# Tuning a minibinder against a bacterial HxlR-type protein

The target is a bacterial HTH hxlR-type domain-containing protein.

Target sequence: MDITDSAFCPRYHRAVEVIGKRWTGAILRAMLLDVTRFADLRSVVPGLSDRMLTERLKELQDEGIVERIVHAETPVRIEYRLTEKGHELHDAVYALSRWADRWIPLEIST

Starting design, a 77-residue minibinder: MSEFSKKLIEQFEENFEVYLAMIKKEPTRRGKRKILFEMIDLFAFLISQIDEDDPAYEELWELYDRFKEELEEILNQ

Predicted starting complex, target first:
């Protein structure tokens, strides 16, 4: 394959623009660990504002990565779950997490 | 402001009063936090139903932030 002919992949580029937005990777990672409630997602991602989470979830819903499930209870109960399309991001998120574990420095005091 | 937006703001205020009464009545910190989280879930959902260019969108986020802060103060007493 000539690198010039295939150096730019429009689908890969689009995927990175979707999942590479600020906070989206952290949200997806939490949802892959079965965090489904808005307030819980907000609480496990440091620095994430409620407004930002609302906007990111809407974008992920528009992309078919996340679905919102409304349970007709009193009071109403809302969950955000990964679709099949969303769950297929598991290996990509896991690979990025492993890369980060090797290359992103953190100071650990023991 | 439209009649729809005014009605929605009234719904926010009414729901907040319900959650405020519930959290004041709840004896445990853990239970108060659960009530706060239920309000957060509902209000974020309601705001998500509104077009971002609706005049009420910014006002509802301001109300939400104020209401959440008030409940958080009770939780931290």
């Amino acid at each position: 394959m000539d690198i010039t002919d295939s150096a730019f992949c429009p689908r890969y580029h689009r995927a990175v623009e979707v999942i590479g937005k600020r906070w989206t990777g952290a949200i997806l990672r939490a949802m892959l660990l079965d965090v489904t409630r808005f307030a819980d997602l907000r609480s496990v991602v440091p620095g994430l504002s409620d407004r930002m989470l609302t906007e990111r979830l809407k974008e992920l819903q528009d992309e078919g990565i996340v679905e919102r499930i409304v349970h007709a209870e009193t009071p109403v109960r809302i969950e955000y779950r990964l679709t099949e399309k969303g769950h297929e991001l598991h290996d990509a998120v896991y690979a990025l997490s492993r890369w980060a574990d090797r290359w992103i420095p953190l100071e650990i005091s023991t | 402001m439209s009649e729809f937006s005014k009605k929605l703001i009234e719904q926010f205020e009414e729901n907040f009063e319900v959650y405020l009464a519930m959290i004041k009545k709840e004896p445990t910190r853990r239970g108060k936090r659960k009530i706060l989280f239920e309000m957060i879930d509902l209000f974020a959902f309601l705001i998500s139903q509104i077009d971002e260019d609706d005049p009420a969108y910014e006002e509802l986020w301001e109300l939400y932030d104020r209401f959440k802060e008030e409940l958080e103060e009770i939780l931290n007493q």

All structures and binding outcomes here are computed predictions, with no experiment behind them.

## Helix 2 and its neighbors

The first trial applies R33T/D41V/W61Y, and predicted binding drops sharply. In the starting design, the binder's D41 on helix 2 forms a salt bridge with target R37 and a hydrogen bond to the backbone of target A39. W61, on helix 3, rests against target D50, R51 and T54, while R33 only grazes target S43. The variant cannot be placed reliably on the target, so its contacts are unknown. Valine can make neither of the aspartate's polar interactions, which is a plausible cause, but the three mutations cannot be separated.

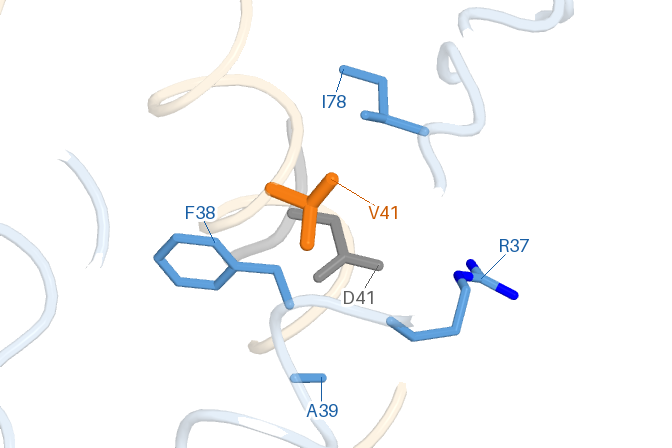
D41V beside target R37, F38, A39 and I78, with the old side chain in gray, the new one in orange and target residues in blue. Here and below, any dashes link polar atoms that lie close in one sampled model; some don't hold up in repeat predictions, and the text doesn't count them.

With D41S/A44L/Q49N in place, the binder is expected to bind much worse than the starting design. Serine at 41 gives up the salt bridge and backbone hydrogen bond, and merely brushes target V76 and I78. Leucine at 44 still meets target F38, though with far more bulk than alanine, and position 49 has no lasting contact either way. The binder's F45 also loses target R68 and I78. A missing polar anchor and crowding at 44 could both contribute.

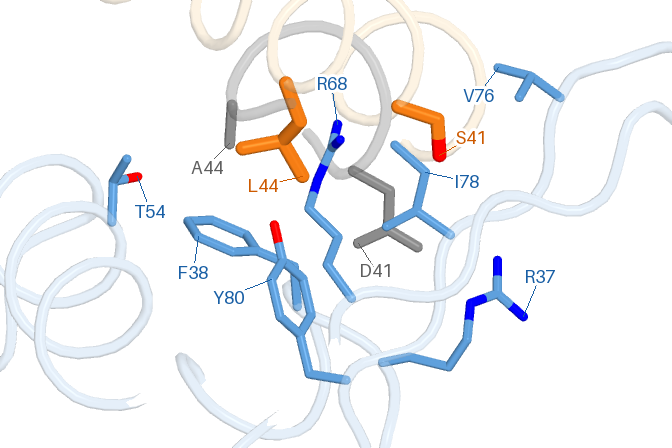
A44L and D41S among target residues including R37, F38, V76 and I78.

The K34R variant performs on par with the starting design in the prediction. This helix 2 position makes no steady contact with the target as lysine or arginine, and the swap preserves its positive charge. The starting sequence remains the working design.

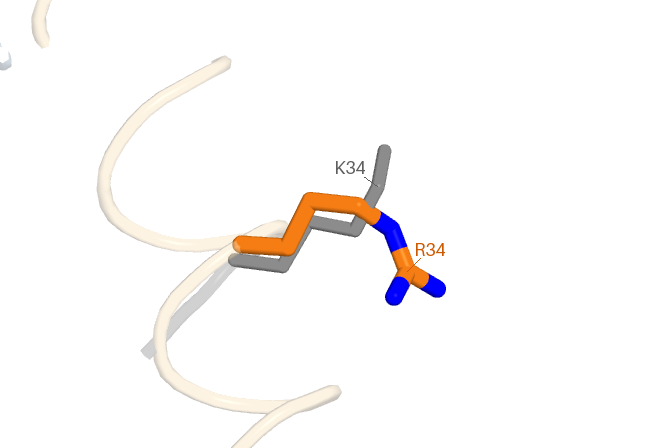
K34R, with no target residue close enough to draw.

Next comes F37V/E52T/E58A, which is computed to be far worse than the working design. The smaller valine at 37 still touches target A39. Threonine at 52, in a binder loop, removes a negative charge that sat near target E55, which would seem helpful. However, alanine at 58 on helix 3 cannot keep the salt bridge to target R51, and the binder's F45 loses target V70. The broken bridge is a reasonable suspect, although it is not tested alone.

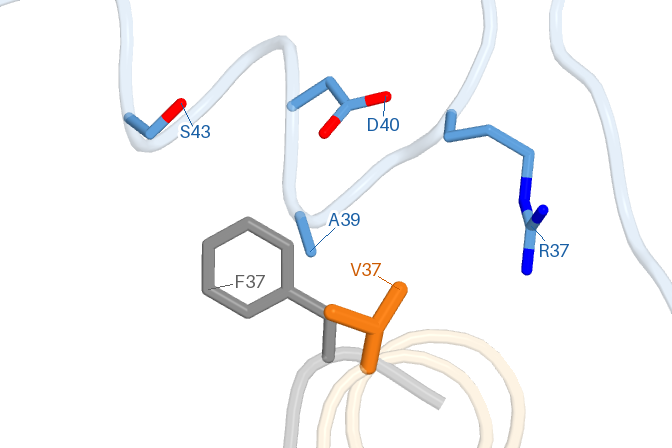
F37V near target R37, A39, D40 and S43.

R33K yields a binder with about the same predicted strength as the working design. Arginine's glancing contact with target S43 disappears with lysine, so that contact probably matters little. The mutation is not kept.

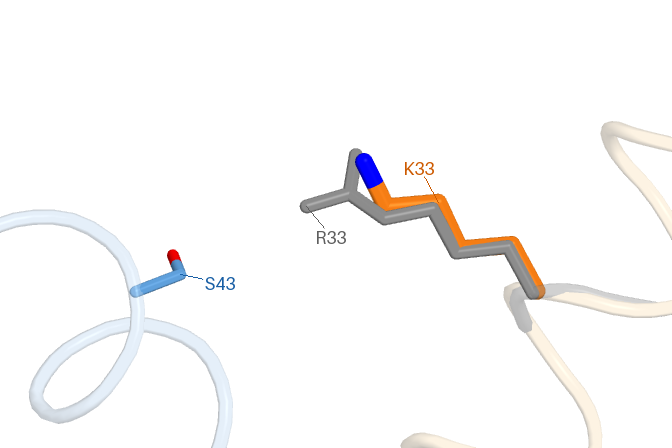
R33K and target S43.

## Where helix 2 meets the target's strands

Set against the working design, Q49L is predicted to be a stronger binder. Glutamine at this helix 2 position has no steady partner, whereas leucine just reaches R68 on a target strand. The binder's F45 and S48 already engage that arginine, and leucine may add some nonpolar cover for its long side chain. It could also favor the helix. So light a contact does not fully explain the gain, but Q49L joins the working design.

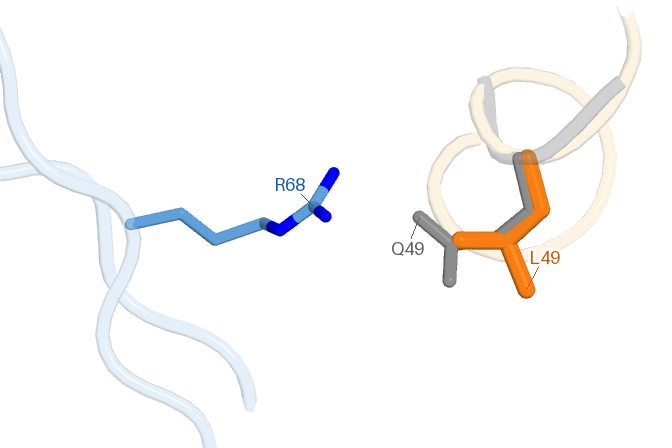
Q49L next to target R68.

If L42Q is added, predicted binding stays flat. The binder's L42 only skims target V76 and I78, while glutamine hydrogen-bonds to the backbone of V76. Salt bridges also appear between binder E38 and target R37, and between binder E72 and target R42. Extra polar contacts need not pay off, perhaps because those groups must give up water to form them. The working design keeps leucine.

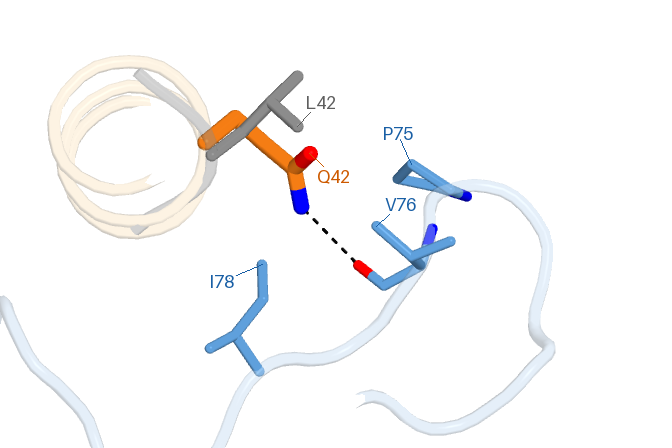
L42Q beside target P75, V76 and I78.

## Around target A39 and along the interface

With F37Y, the binder is expected to hold the target about as well as the working design does. Phenylalanine here lies against target A39 and S43. Tyrosine keeps only A39, while the binder's I40 picks up target R42. The added hydroxyl finds no hydrogen-bond partner on the target, and the mutation is left behind.

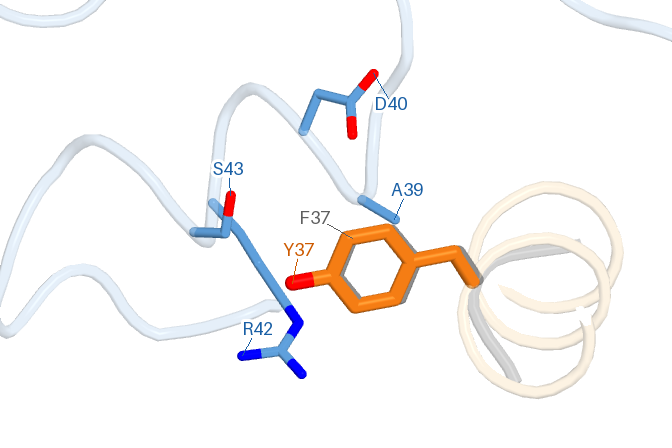
F37Y with target A39, D40, R42 and S43.

In the model, F37N/F45Y/E58D performs better than the working design. Asparagine at 37 keeps the contact with target A39, so an aromatic ring appears unnecessary there. Tyrosine at 45 covers target R68, V70 and I78 just as phenylalanine did, and the shorter aspartate at 58 retains the salt bridge to target R51.

The new contacts arise elsewhere: binder I40 reaches target R42, binder E52 settles against target E55, and binder Y57 hydrogen-bonds to that same glutamate. The two proteins may simply fit together more closely. No single mutation can take the credit, and all three are carried into the working design.

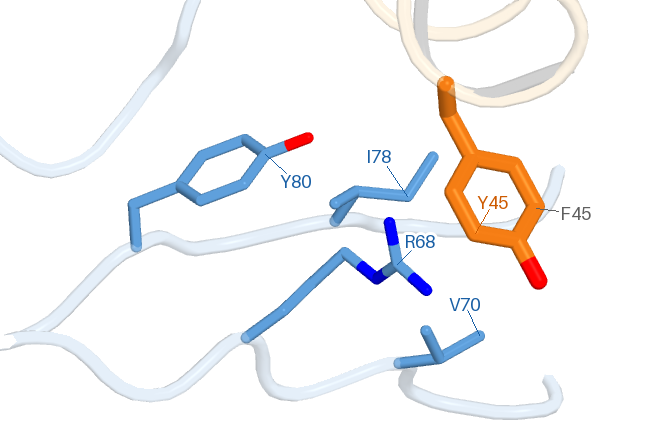
F45Y against target R68, V70, I78 and Y80.

## Helix 3 and target D50

Y64M comes out worse than the working design in predicted binding. The binder's Y64, on helix 3, both leans on target D50 and hydrogen-bonds to it. Methionine preserves the touch but has no hydroxyl to offer the carboxylate, and binder I40 loses target R42 as well. This single mutation suggests that tyrosine's combination of a ring and a hydrogen-bond donor suits the site.

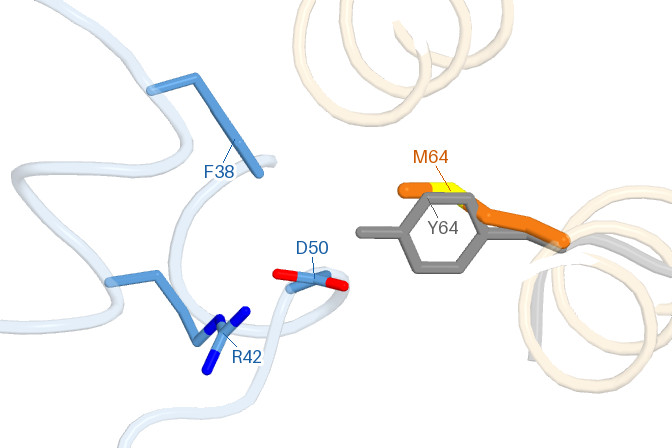
Y64M near target F38, R42 and D50.

E52D/Y57F/Y64R yields a much looser predicted binder than the working design. Arginine at 64 forms a salt bridge with target D50, which looks attractive on paper, yet binder I40 again loses target R42. Phenylalanine at 57 cannot hydrogen-bond to target E55 and only grazes R51, where tyrosine made firm contact. Aspartate at 52 leaves target E55 and brushes K58. Whatever the new salt bridge contributes, it does not rescue the combination.

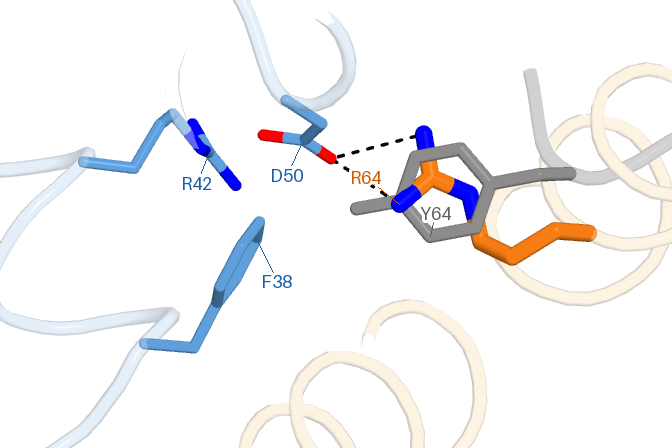
Y64R with target F38, R42 and D50.

## The patch around target F38

Compared with the working design, I40T is modelled as a far weaker binder. Isoleucine at this helix 2 position spans target F38, A39 and R42. The smaller, more polar threonine keeps F38 and A39 but not R42, and the binder shifts on the target. Farther away, binder E52 parts from target E55 and binder Y57 slips off target R51. Since only one residue changes, the inference is fairly direct: isoleucine's nonpolar bulk helps seat the whole interface.

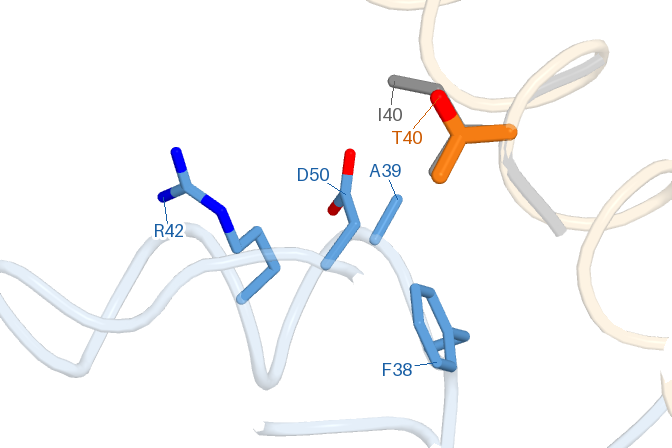
I40T against target F38, A39, R42 and D50.

If K25A/I40T/W61F is applied, predicted binding falls steeply. Position 25, on helix 1, has no steady target contact before or after, and phenylalanine at 61 meets target D50, R51 and T54 as tryptophan did. Threonine at 40 again misses target R42, and binder Y57 loses both R51 and E55 on the target. I40T causes a large drop by itself, so this trial says little about the other two mutations.

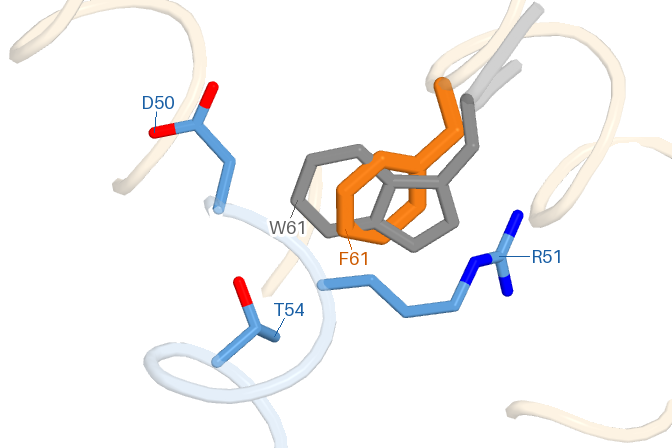
W61F beside target D50, R51 and T54.

With I40Y/D41F/Y57H in place, the binder is expected to bind far worse than the working design. Phenylalanine at 41 touches a broad patch of target R37, F38, L57, I78 and Y80, but sacrifices the salt bridge and backbone hydrogen bond. Tyrosine at 40 retains only target F38, and histidine at 57 loses target E55 and scarcely reaches R51. The binder moves, bringing helix 1 against target P75 and taking A44 off target F38. The large rings plausibly force an arrangement whose new contacts cannot replace the old ones.

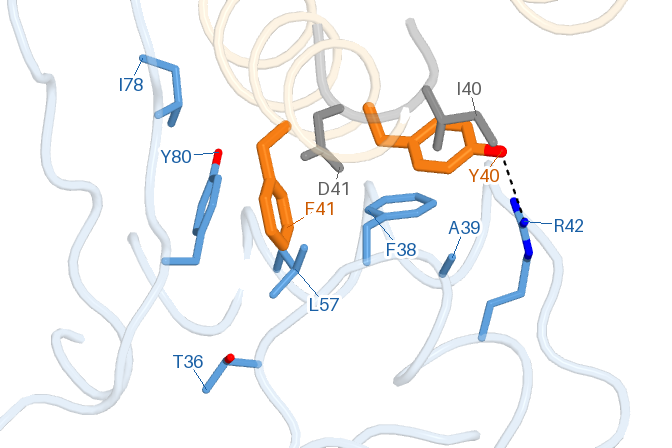
D41F and I40Y among target residues including F38, A39, R42, I78 and Y80.

## The binder's loop and helix 3

The E52Y/Y57E/Y64T variant performs far below the working design in the prediction. Tyrosine at 52 trades target E55 for a faint contact with K58. Glutamate at 57 loses the hydrogen bond to target E55, which it would tend to repel, and hardly meets R51. Threonine at 64 no longer engages target D50, and binder I40 loses target A39 and R42. Removing both of these helix 3 tyrosines probably hurts, although their separate shares are unknown.

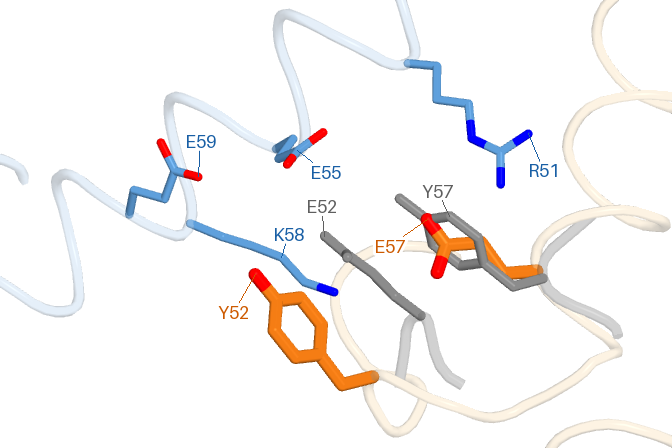
Y57E and E52Y near target R51, E55, K58 and E59.

K7A/L60S/L63V is computed to be equivalent to the working design and is not adopted. Position 7 on helix 1 and positions 60 and 63 on helix 3 have no lasting target contacts in either version. Binder E52 stops resting against target E55 at no evident cost, which suggests that this contact is dispensable.

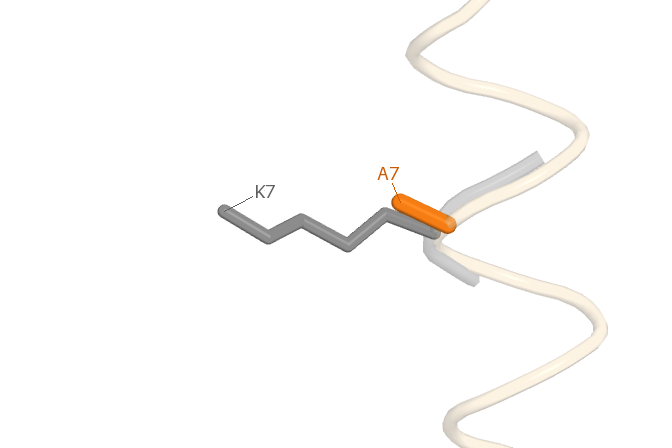
K7A, with no target residue near enough to be shown.

## The face of helix 2

L42E yields a binder whose predicted strength matches the working design. Leucine here just brushes target I78, while glutamate lies against target V76. With leucine, glutamine and glutamate all faring alike, position 42 looks like a tolerant edge of the interface. Leucine stays.

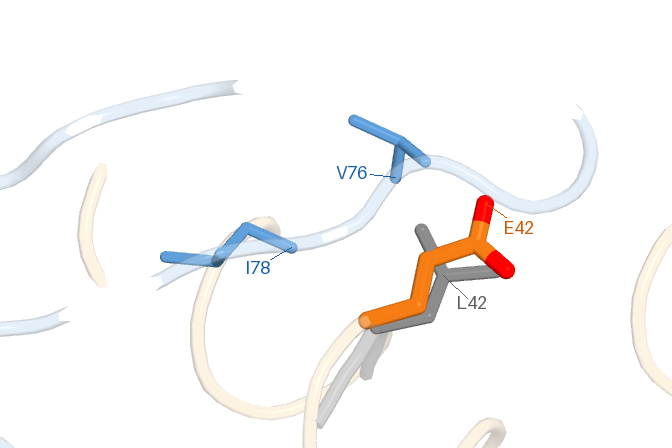
L42E beside target V76 and I78.

Set against the working design, A44H is predicted to be a much weaker binder. The alanine's methyl group sits against target F38, and with histidine the model finds no dependable bound arrangement. The likeliest reading is that there is too little room for a ring. That fits the earlier large drop with a variant containing A44L, though leucine was not tested alone.

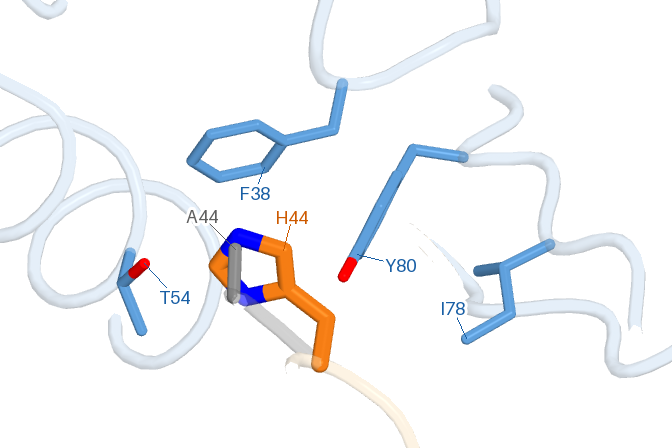
A44H with target F38, T54, I78 and Y80.

## The resulting design and what the target wants

The best design overall carries F37N/F45Y/Q49L/E58D. It is predicted to bind better than the starting design, and its interface is modelled with confidence.

Final sequence: MSEFSKKLIEQFEENFEVYLAMIKKEPTRRGKRKILNEMIDLFAYLISLIDEDDPAYDELWELYDRFKEELEEILNQ

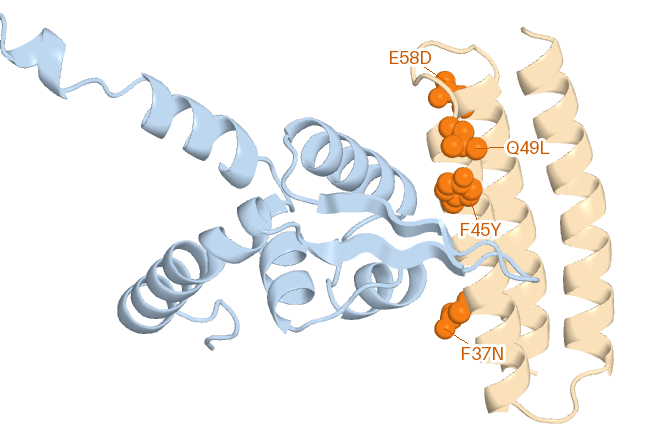
The whole final complex, with the target in pale blue, the binder in pale orange and side chains that differ from the start as orange spheres.

On the binder's helix 2, the predictions favor isoleucine at 40 against target F38, A39 and R42, and a small alanine at 44 against F38. These positions have the clearest evidence from single mutations. Aspartate at 41 suits target R37 and the A39 backbone, although its replacements were only tried in combinations. An aromatic residue at 45 covers target R68, V70 and I78, with serine at 48 hydrogen-bonding to R68 and leucine preferred over glutamine at 49.

On helix 3, the predictions favor tyrosine at 64 for target D50. Less directly, they support tyrosine at 57 for target R51 and E55, and an acidic residue at 58 for R51. Tryptophan at 61 lies across target D50, R51 and T54, and lysine at 68 pairs with D50, but neither was changed alone. Binder positions 33, 34, 37 and 42 tolerate at least some substitution.

The changes to avoid, by these predictions, are making position 40 smaller and more polar, enlarging position 44, and stripping away the polar partners of target R37, D50, R51 and E55. A new salt bridge or a broader nonpolar contact is no guarantee of better predicted binding, especially when it comes at the expense of the existing fit.